Glutamates, lysines and an arginine share this site with exposed hydrocarbon, spread over helices, a strand and loops. A binder has to cover the nonpolar parts while replacing the water it strips from the polar ones. The target is an immunity protein 35 domain-containing protein from Leptospira weilii, and the binder is an antibody Fv. All structures and binding effects here are inferred by computation, not observed.

Target sequence: MDLIAATEVAKQFIARQNTHDLALNGIPLEHGHVFSFNYNSAKYLSTNKFSDMLVGHGPCLIDKSTEEVIEYGSAFSVEHAVQDYCLKMGYIKTNPT

Starting Fv: VH: EVQLQQSGADLVKPGASVKLSCTASGFTITDYPMHWVKQRPEQGLEWIGRINPITGSTKYDPKFQGKATITTDTSSNTAYLQLSSLTSEDTAVYYCASKPINRNDSKQYWGQGTSVTVSS VL: DIQMTQSPASLSASVGETVTITCRASGNIGIAVAWYQQKQGKSPQLLVYSASNLADGVPSRFSGSGSGTQYSLKINSLQPEDFGSYYCQHNKDGFMTFGGGTKLEIK

Backbone model:
């Protein structure tokens, strides 16, 4: 899966949400086995007004091999979500420290 | 409410081809990758491959490369499995499946299966 | 490709007994393991995902465990409706690889 395919998958994911005019916050970022993306309301992304911000969601990942979207909660940074998913899928090994 | 409806049973001759269908209702096939699974009589489950209807990207188990072709028609909300050069080894039930686990929903959707019988 | 070796191939047990089915992966798949039940003439049904999470509506007498390369499905207090076939499955690297299956027969 390349960046163009990942962007199409991310756009379809936000389009099928049963709420509002959503947009990607930038382009998806590659992290080896996965891409990450974020989204918000198109209004917030244009205005930067806190009152327009959609809250309660975290980063989303796309597995490059399965092509599935994985949603993470707002408590996760992009880096934590990537690490958690890749450990759980066995893409990386547990660090015993 | 959510359903994968598969085409009816087929009786076919060796050397022919067959095209099986799997139509989604209650969701759009671009929501999730679609998988196909084979089960010969009294045998285990064998994964054939999957398609992402968004990208058209396919992945197959090596033993089905050249045997199976997975396609979609998004306008009819339908996935297809084509099997070529049929032999008695292709006599099986074929399932389609979709996996929407990522939305805090542990449900998977499976079609009812399509029986294909290859008879000489 | 990572293979799943499932054991036993068949198992006979009485109602009320506890049974355990195992799968071994040929390489690290983390917790990317699911377990399925299939009753005769029906489609497979998801029991466990992510090695240990019960799917909706699955009785609590079912439990999954394991990580890395070793996984188990345990059925406590076996019921008559539990007979059928069971499969482990991984989805690492975009494959959907099944174990060979276990046929559970109730005495």
């Amino acid at each position: 899966m390349d960046l163009i395919a990942a962007t199409e998958v991310a756009k379809q994911f936000i389009a099928r949400q049963n709420t509002h005019d959503l947009a990607l916050n930038g382009i998806p970022l590659e992290h080896g086995h996965v891409f990450s993306f974020n989204y918000n309301s198109a209004k917030y992304l244009s205005t930067n007004k806190f009152s327009d911000m959609l809250v309660g969601h975290g980063p989303c990942l796309i597995d490059k091999s399965t092509e599935e979207v994985i949603e993470y909660g707002s408590a996760f940074s992009v880096e934590h979500a990537v690490q958690d998913y890749c450990l759980k899928m066995g893409y990386i090994k547990t660090n015993p420290t | 409410e959510v359903q994968l409806q598969q085409s009816g049973a087929d009786l076919v001759k060796p050397g022919a081809s067959v095209k099986l269908s799997c139509t989604a209702s209650g969701f759009t096939i671009t929501d999730y990758p679609m998988h196909w699974v084979k089960q010969r009589p009294e045998q285990g489950l064998e994964w054939i491959g999957r398609i992402n209807p968004i990208t058209g990207s396919t992945k197959y188990d090596p033993k089905f490369q050249g045997k199976a072709t997975i396609t979609t028609d998004t306008s009819s909300n339908t996935a297809y499995l084509q099997l070529s050069s049929l032999t008695s080894e292709d006599t099986a039930v074929y399932y389609c499946a979709s996996k929407p686990i990522n939305r805090n929903d542990s449900k998977q959707y499976w079609g009812q299966g399509t029986s294909v019988t290859v008879s000489s | 490709d990572i293979q799943m070796t499932q054991s036993p191939a068949s198992l006979s047990a009485s109602v009320g007994e506890t049974v355990t089915i195992t799968c071994r992966a040929s390489g690290n798949i983390g917790i990317a393991v699911a377990w399925y039940q299939q009753k005769q003439g029906k489609s497979p049904q998801l029991l466990v995902y992510s090695a240990s999470n019960l799917a909706d509506g699955v009785p609590s007498r079912f439990s999954g465990s394991g990580s890395g390369t070793q996984y188990s499905l345990k059925i406590n207090s076996l019921q008559p409706e539990d007979f059928g076939s069971y499969y482990c499955q991984h989805n690492k690297d975009g494959f959907m690889t099944f174990g060979g299956g276990t046929k559970l027969e109730i005495k």

Numbering runs sequentially along each chain, without an antibody numbering scheme. Each design is built on and compared with the best one so far, called the parent.

At the start, heavy-chain Arg50, Asn52, Thr55 and Ser57 gather around target Glu67, while heavy-chain Ile54 rests on a helix at target Glu8, Val9 and Gln12. The light chain covers the target from Lys88 to Tyr91.

Looking at heavy-chain I54S with light-chain I29V/D93S, the predicted binding verdict is strongly unfavorable. No reliable complex emerges, so only the old contacts can guide us. Light-chain Ile29 and Asp93 merely graze the target, whereas heavy-chain Ile54, in CDR-H2, covers target Val9 and its neighbors. A small, polar serine would leave that patch exposed, making I54S the likeliest cause, though it is not tested alone.

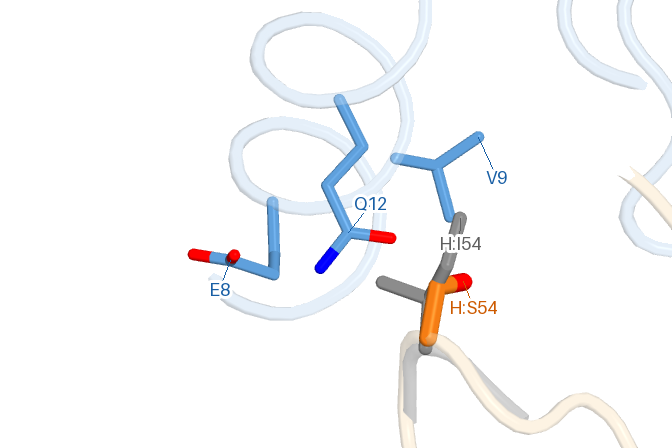
Heavy-chain I54S beside target Glu8, Val9 and Gln12, with the old side chain gray, the new one orange and target residues blue. Throughout, dashed lines are the polar contacts of just the one model drawn; the description keeps to bonds found in a majority of the models.

Computationally, the design carrying light-chain N28Y/I31V binds favorably compared with the parent. In CDR-L1, Asn28 only skims a target loop, but Tyr28 lies against Gly90 and Lys93 there. A flat ring suits both an exposed glycine and the hydrocarbon stem of a lysine. Light-chain Val31 keeps isoleucine's packing and backbone hydrogen bond with target Lys88, so the tyrosine is the more plausible source of the gain. Both substitutions carry forward.

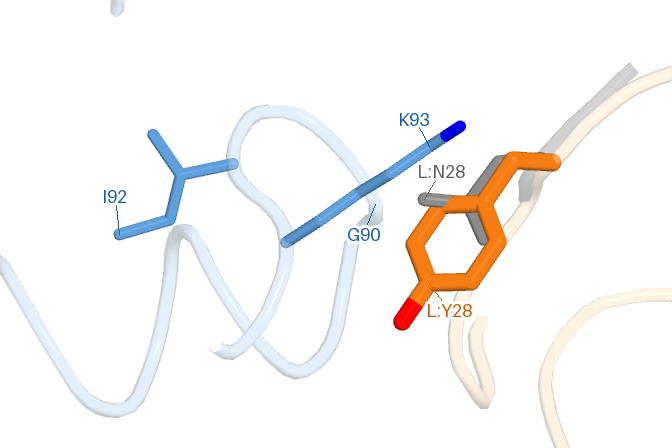
Light-chain N28Y with target Gly90, Ile92 and Lys93.

Assessed next, heavy-chain D31N/N102F is predicted to outperform the parent. Asn102 in CDR-H3 has no lasting contact, while Phe102 settles against target Tyr85, probably burying more nonpolar surface. In CDR-H1, Asn31 retains aspartate's packing and backbone hydrogen bond with target Arg16. Light-chain Asp93 loses a backbone hydrogen bond to target Tyr91, but the pair comes out ahead and joins the parent.

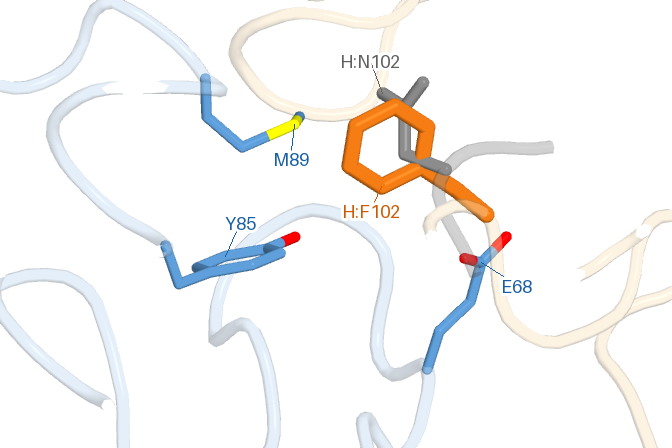
Heavy-chain N102F with target Glu68, Tyr85 and Met89.

For binding to the target, heavy-chain T30E/N52R is predicted to be very harmful. The design has no dependable pose. In the parent, Thr30 is peripheral, but Asn52 sits against target Glu67 and hydrogen-bonds to it. Arginine offers a complementary charge, yet may be too long for a spot already crowded with polar side chains. The new Glu30 could also contribute.

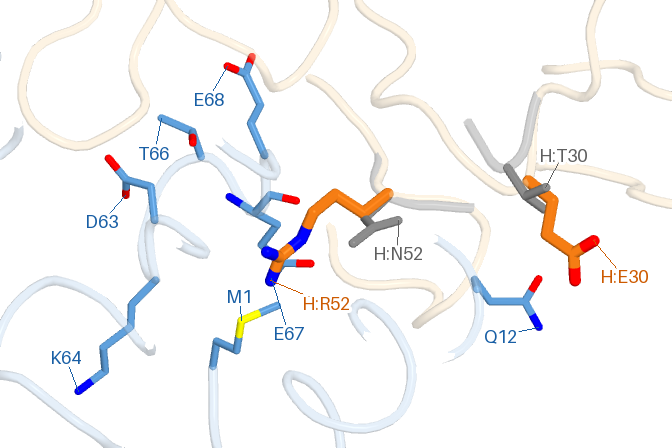
Heavy-chain N52R and T30E, laid onto the parent's pose, with nearby target residues including Gln12, Glu67 and Glu68.

The heavy-chain P33L/S57N/R103K mutant is expected to bind more avidly than the parent. Leu33 takes over proline's contact with target Glu68, and Asn57 keeps serine's hydrogen bond to target Glu67 while fitting more closely. Arg103 only brushes target Glu71 and Tyr72 in the parent, whereas Lys103 lies along Glu68, forms a salt bridge with it and pairs backbones with Val69.

The surroundings shift too. Heavy-chain Ile101 also bonds to the backbone of target Val69, and heavy-chain Phe102 now nestles among target Gln12, Phe13, Arg16 and Val69. Heavy-chain Asn31 trades its bond to target Arg16 for one to Gln12. A better-seated CDR-H3 may explain the gain, and the three substitutions carry forward as a group.

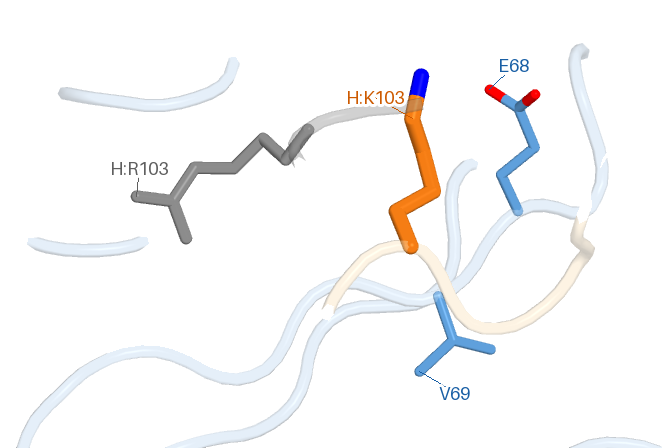
Heavy-chain R103K with target Glu68 and Val69, the old binder laid onto the new pose.

Looking at heavy-chain T30Y/K103E, the computed verdict is neutral, and the parent stays. Tyr30 presses against target Gln12, which threonine hardly reaches. Glu103 gives up lysine's links to target Glu68 and Val69 and pairs with target Arg16 instead. Heavy-chain Asp105 loses its own salt bridge to that arginine and ends up near the like-charged Glu68. With both charges on offer, the loop can apparently switch partners, though Tyr30 may be masking a cost.

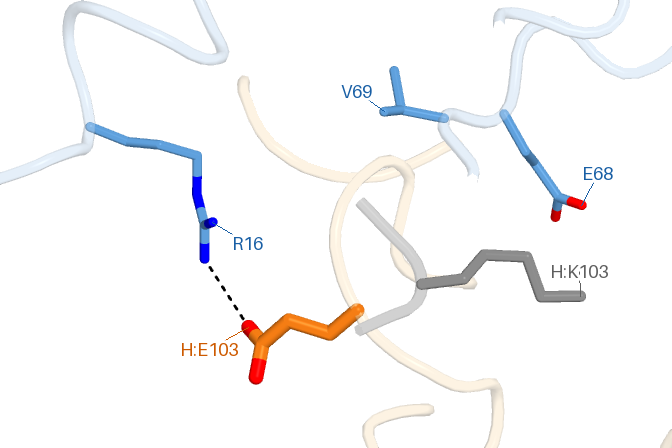
Heavy-chain K103E with target Arg16, Glu68 and Val69.

Computationally, the design carrying heavy-chain L33V/T55P/F102L binds far less favorably than the parent. The shorter Val33 no longer rests on target Glu68. Pro55 still touches target Ala5 but lacks threonine's hydroxyl for bonding to Glu67. Leu102 keeps target Phe13 and reaches Glu71, while letting go of Gln12, Arg16 and Val69. Heavy-chain Ile54 also slips off target Val9. The damage may well be cumulative.

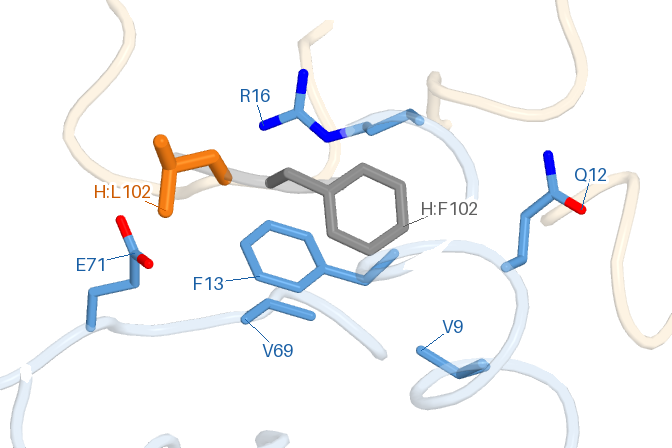
Heavy-chain F102L with target Val9, Gln12, Phe13, Arg16, Val69 and Glu71.

When assessed, heavy-chain T30Q with light-chain N91K is predicted to perform like the parent, which is retained. Gln30 remains as marginal as threonine. In CDR-L3, Lys91 turns asparagine's hydrogen bond with target Glu68 into a salt bridge and leans on target Met89. However, heavy-chain Lys103 loses Glu68, and heavy-chain Asp105 loses target Arg16. The lysines seem to compete for one carboxylate, so the new ion pair only replaces an old one.

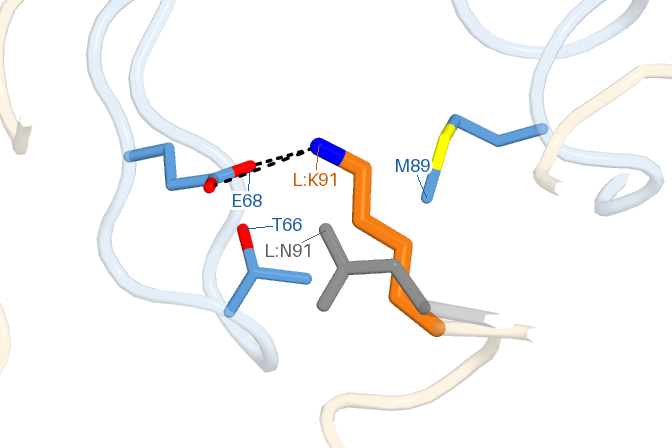
Light-chain N91K with target Thr66, Glu68 and Met89.

For modelled binding, heavy-chain N31G/L33N with light-chain D93G is inconsequential and leaves the parent in place. Gly31 forfeits the hydrogen bond to target Gln12, and Asn33 exchanges packing against target Glu68 for a bond to the backbone of Thr66. Light-chain Gly93 gains a backbone bond to target Tyr91, while heavy-chain Lys103 loses its bond to Val69. These trades appear to cancel.

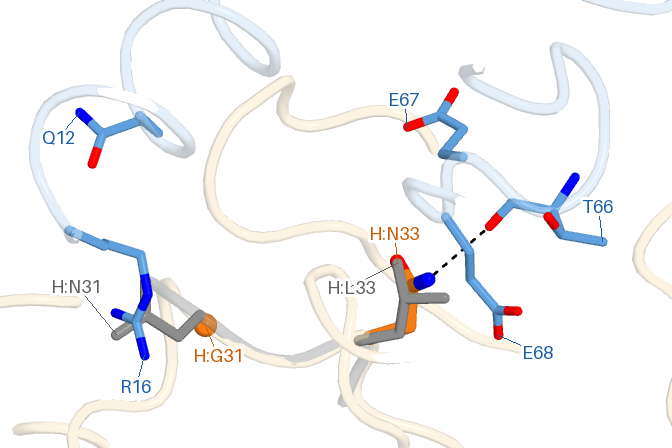
Heavy-chain L33N and N31G with target Gln12, Arg16, Thr66, Glu67 and Glu68.

The mutant combining heavy-chain I101R with light-chain N91H is expected to bind less avidly than the parent. Arg101 preserves the backbone bond to target Val69 and adds contacts with Gln12 and Glu67. Light-chain His91 touches target Met89 but drops asparagine's bond to Glu68, which heavy-chain Lys103 also releases. Heavy-chain Ile54 loses target Val9 as well. Unlike in the N91K design, neither position 91 nor 103 holds Glu68, and this may outweigh the additions.

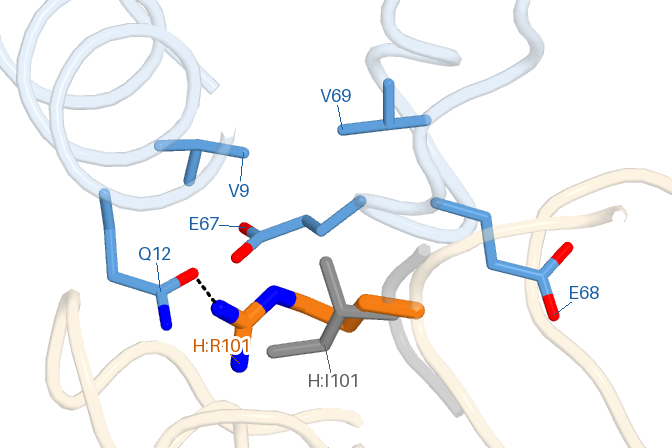
Heavy-chain I101R with target Val9, Gln12, Glu67, Glu68 and Val69.

Looking at heavy-chain D105S with light-chain G94S, the predicted verdict is unfavorable. Ser105 cannot replace aspartate's salt bridge to target Arg16 and finds no stable partner. In CDR-L3, Ser94 gains packing and a backbone hydrogen bond with target Ser65, which glycine only approaches. The lost charge is a suspect, but that bridge also disappears in designs that match the parent. Another possibility is that CDR-L3 needs glycine's backbone freedom.

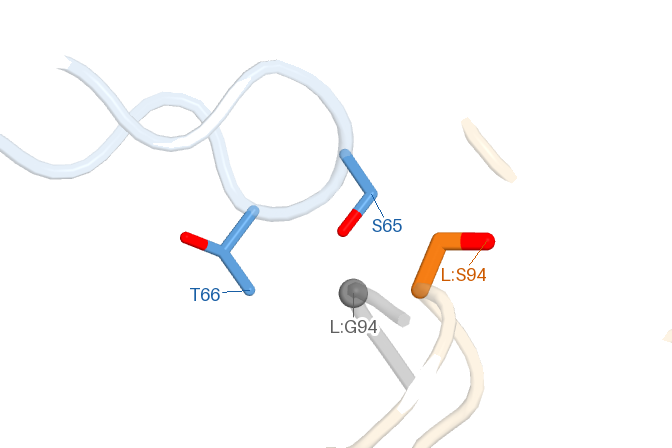
Light-chain G94S with target Ser65 and Thr66.

Computationally, the design carrying light-chain I29R/G30N binds comparably to the parent and is not adopted. Old and new residues alike only skirt the target. Light-chain Tyr28 leaves target Lys93, light-chain Val31 loses its backbone bond to target Lys88, and heavy-chain Leu33 leaves target Glu68. Heavy-chain Lys59 gains a bond to the backbone of target Ser65, but the contacts do not fully explain why the losses cost so little.

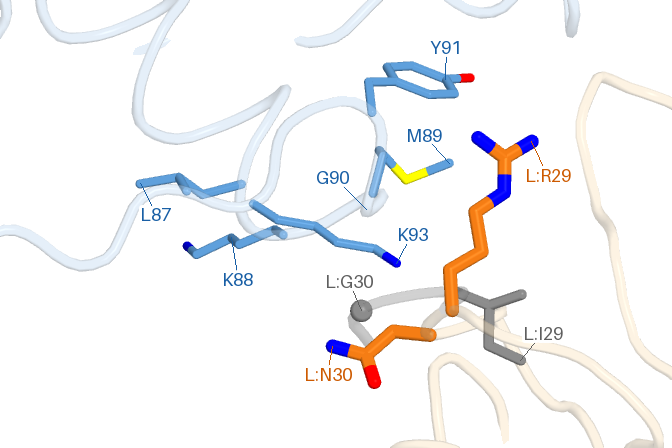
Light-chain G30N and I29R with target Leu87 through Tyr91 and Lys93.

On assessment, heavy-chain F102L with light-chain G94I is predicted to underperform the parent. Leu102 again touches target Phe13 and Glu71 while abandoning Gln12, Arg16 and Val69, suggesting that it cannot span the space the ring fills. Light-chain Ile94 adds bulk but scarcely meets target Ser65. Heavy-chain Thr30 picks up target Gln12, and heavy-chain Leu33 loses target Glu68. Either substitution could be responsible.

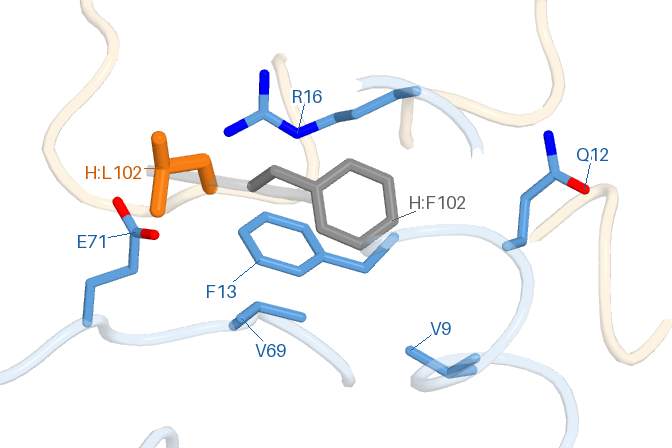
Heavy-chain F102L with target Val9, Gln12, Phe13, Arg16, Val69 and Glu71.

For binding to the target, heavy-chain I54V/S106D is predicted to make little difference, so the parent stands. Val54 covers target Glu8, Val9 and Gln12 as isoleucine does, supporting the idea that this spot wants a branched hydrocarbon that serine cannot supply. Asp106 upgrades serine's hydrogen bond with target Arg16 to a salt bridge. Since heavy-chain Asp105 already pairs with that arginine, another carboxylate may add little.

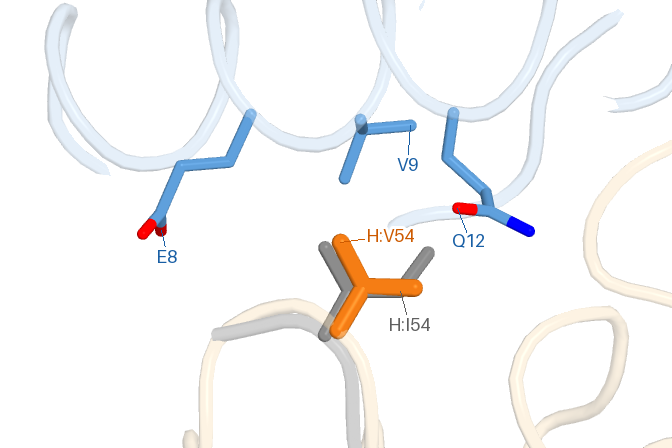
Heavy-chain I54V with target Glu8, Val9 and Gln12.

The mutant combining heavy-chain T30D with light-chain G94Y is expected to bind less avidly than the parent. Asp30 stays at the fringe of target Gln12, and Tyr94, like glycine, makes only glancing contact with target Ser65. The contacts do not explain the decline. Every replacement of light-chain Gly94 accompanies a predicted loss, as do both acids at heavy-chain position 30, but none is tested alone.

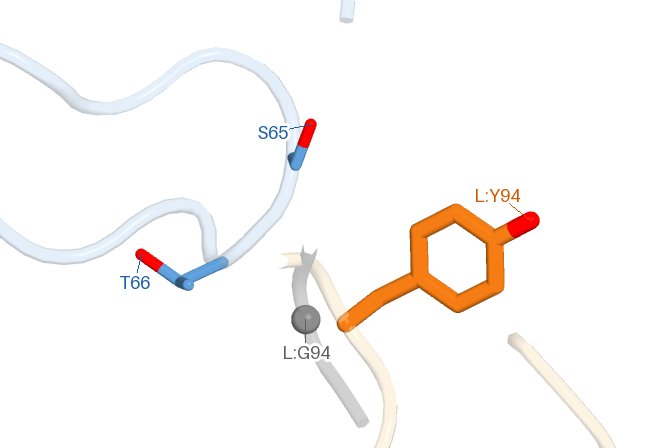
Light-chain G94Y with target Ser65 and Thr66.

The best design overall carries heavy-chain D31N/P33L/S57N/N102F/R103K and light-chain N28Y/I31V. It is predicted to bind far better than the starting Fv, with a confidently modelled interface.

Final Fv: VH: EVQLQQSGADLVKPGASVKLSCTASGFTITNYLMHWVKQRPEQGLEWIGRINPITGNTKYDPKFQGKATITTDTSSNTAYLQLSSLTSEDTAVYYCASKPIFKNDSKQYWGQGTSVTVSS VL: DIQMTQSPASLSASVGETVTITCRASGYIGVAVAWYQQKQGKSPQLLVYSASNLADGVPSRFSGSGSGTQYSLKINSLQPEDFGSYYCQHNKDGFMTFGGGTKLEIK

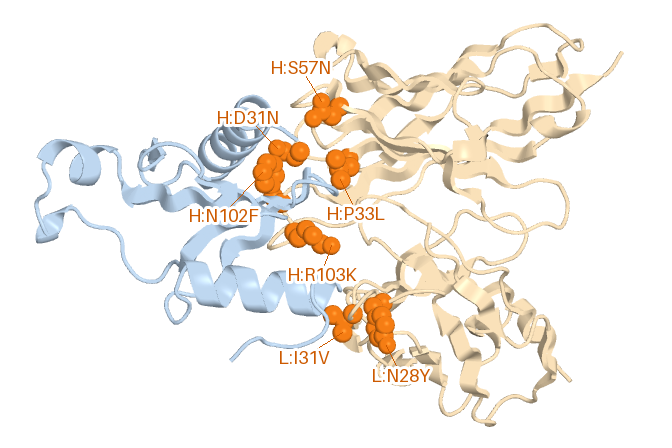
The final complex, with the target pale blue, the binder pale orange and side chains that differ from the start as orange spheres.

The predictions favor compact hydrogen-bond donors at heavy-chain positions 52, 55 and 57 around target Glu67, with heavy-chain Arg50 alongside. They favor isoleucine or valine at heavy-chain 54 over target Val9, and phenylalanine at heavy-chain 102 among target Gln12, Phe13, Arg16 and Val69, flanked by backbone bonds to Val69. Target Glu68 is well served by heavy-chain Lys103 and light-chain Asn91, and target Arg16 by heavy-chain Asp105 and Ser106, although these pairings can be traded and extra charges bring no evident gain. A tyrosine at light-chain 28 suits the target loop at Lys93.

Because the substitutions come in groups, the cautions are inferences. The predictions argue against serine at heavy-chain 54, arginine at 52 or 101, proline at 55, leucine at 102 and acids at 30, and against replacing light-chain Gly94.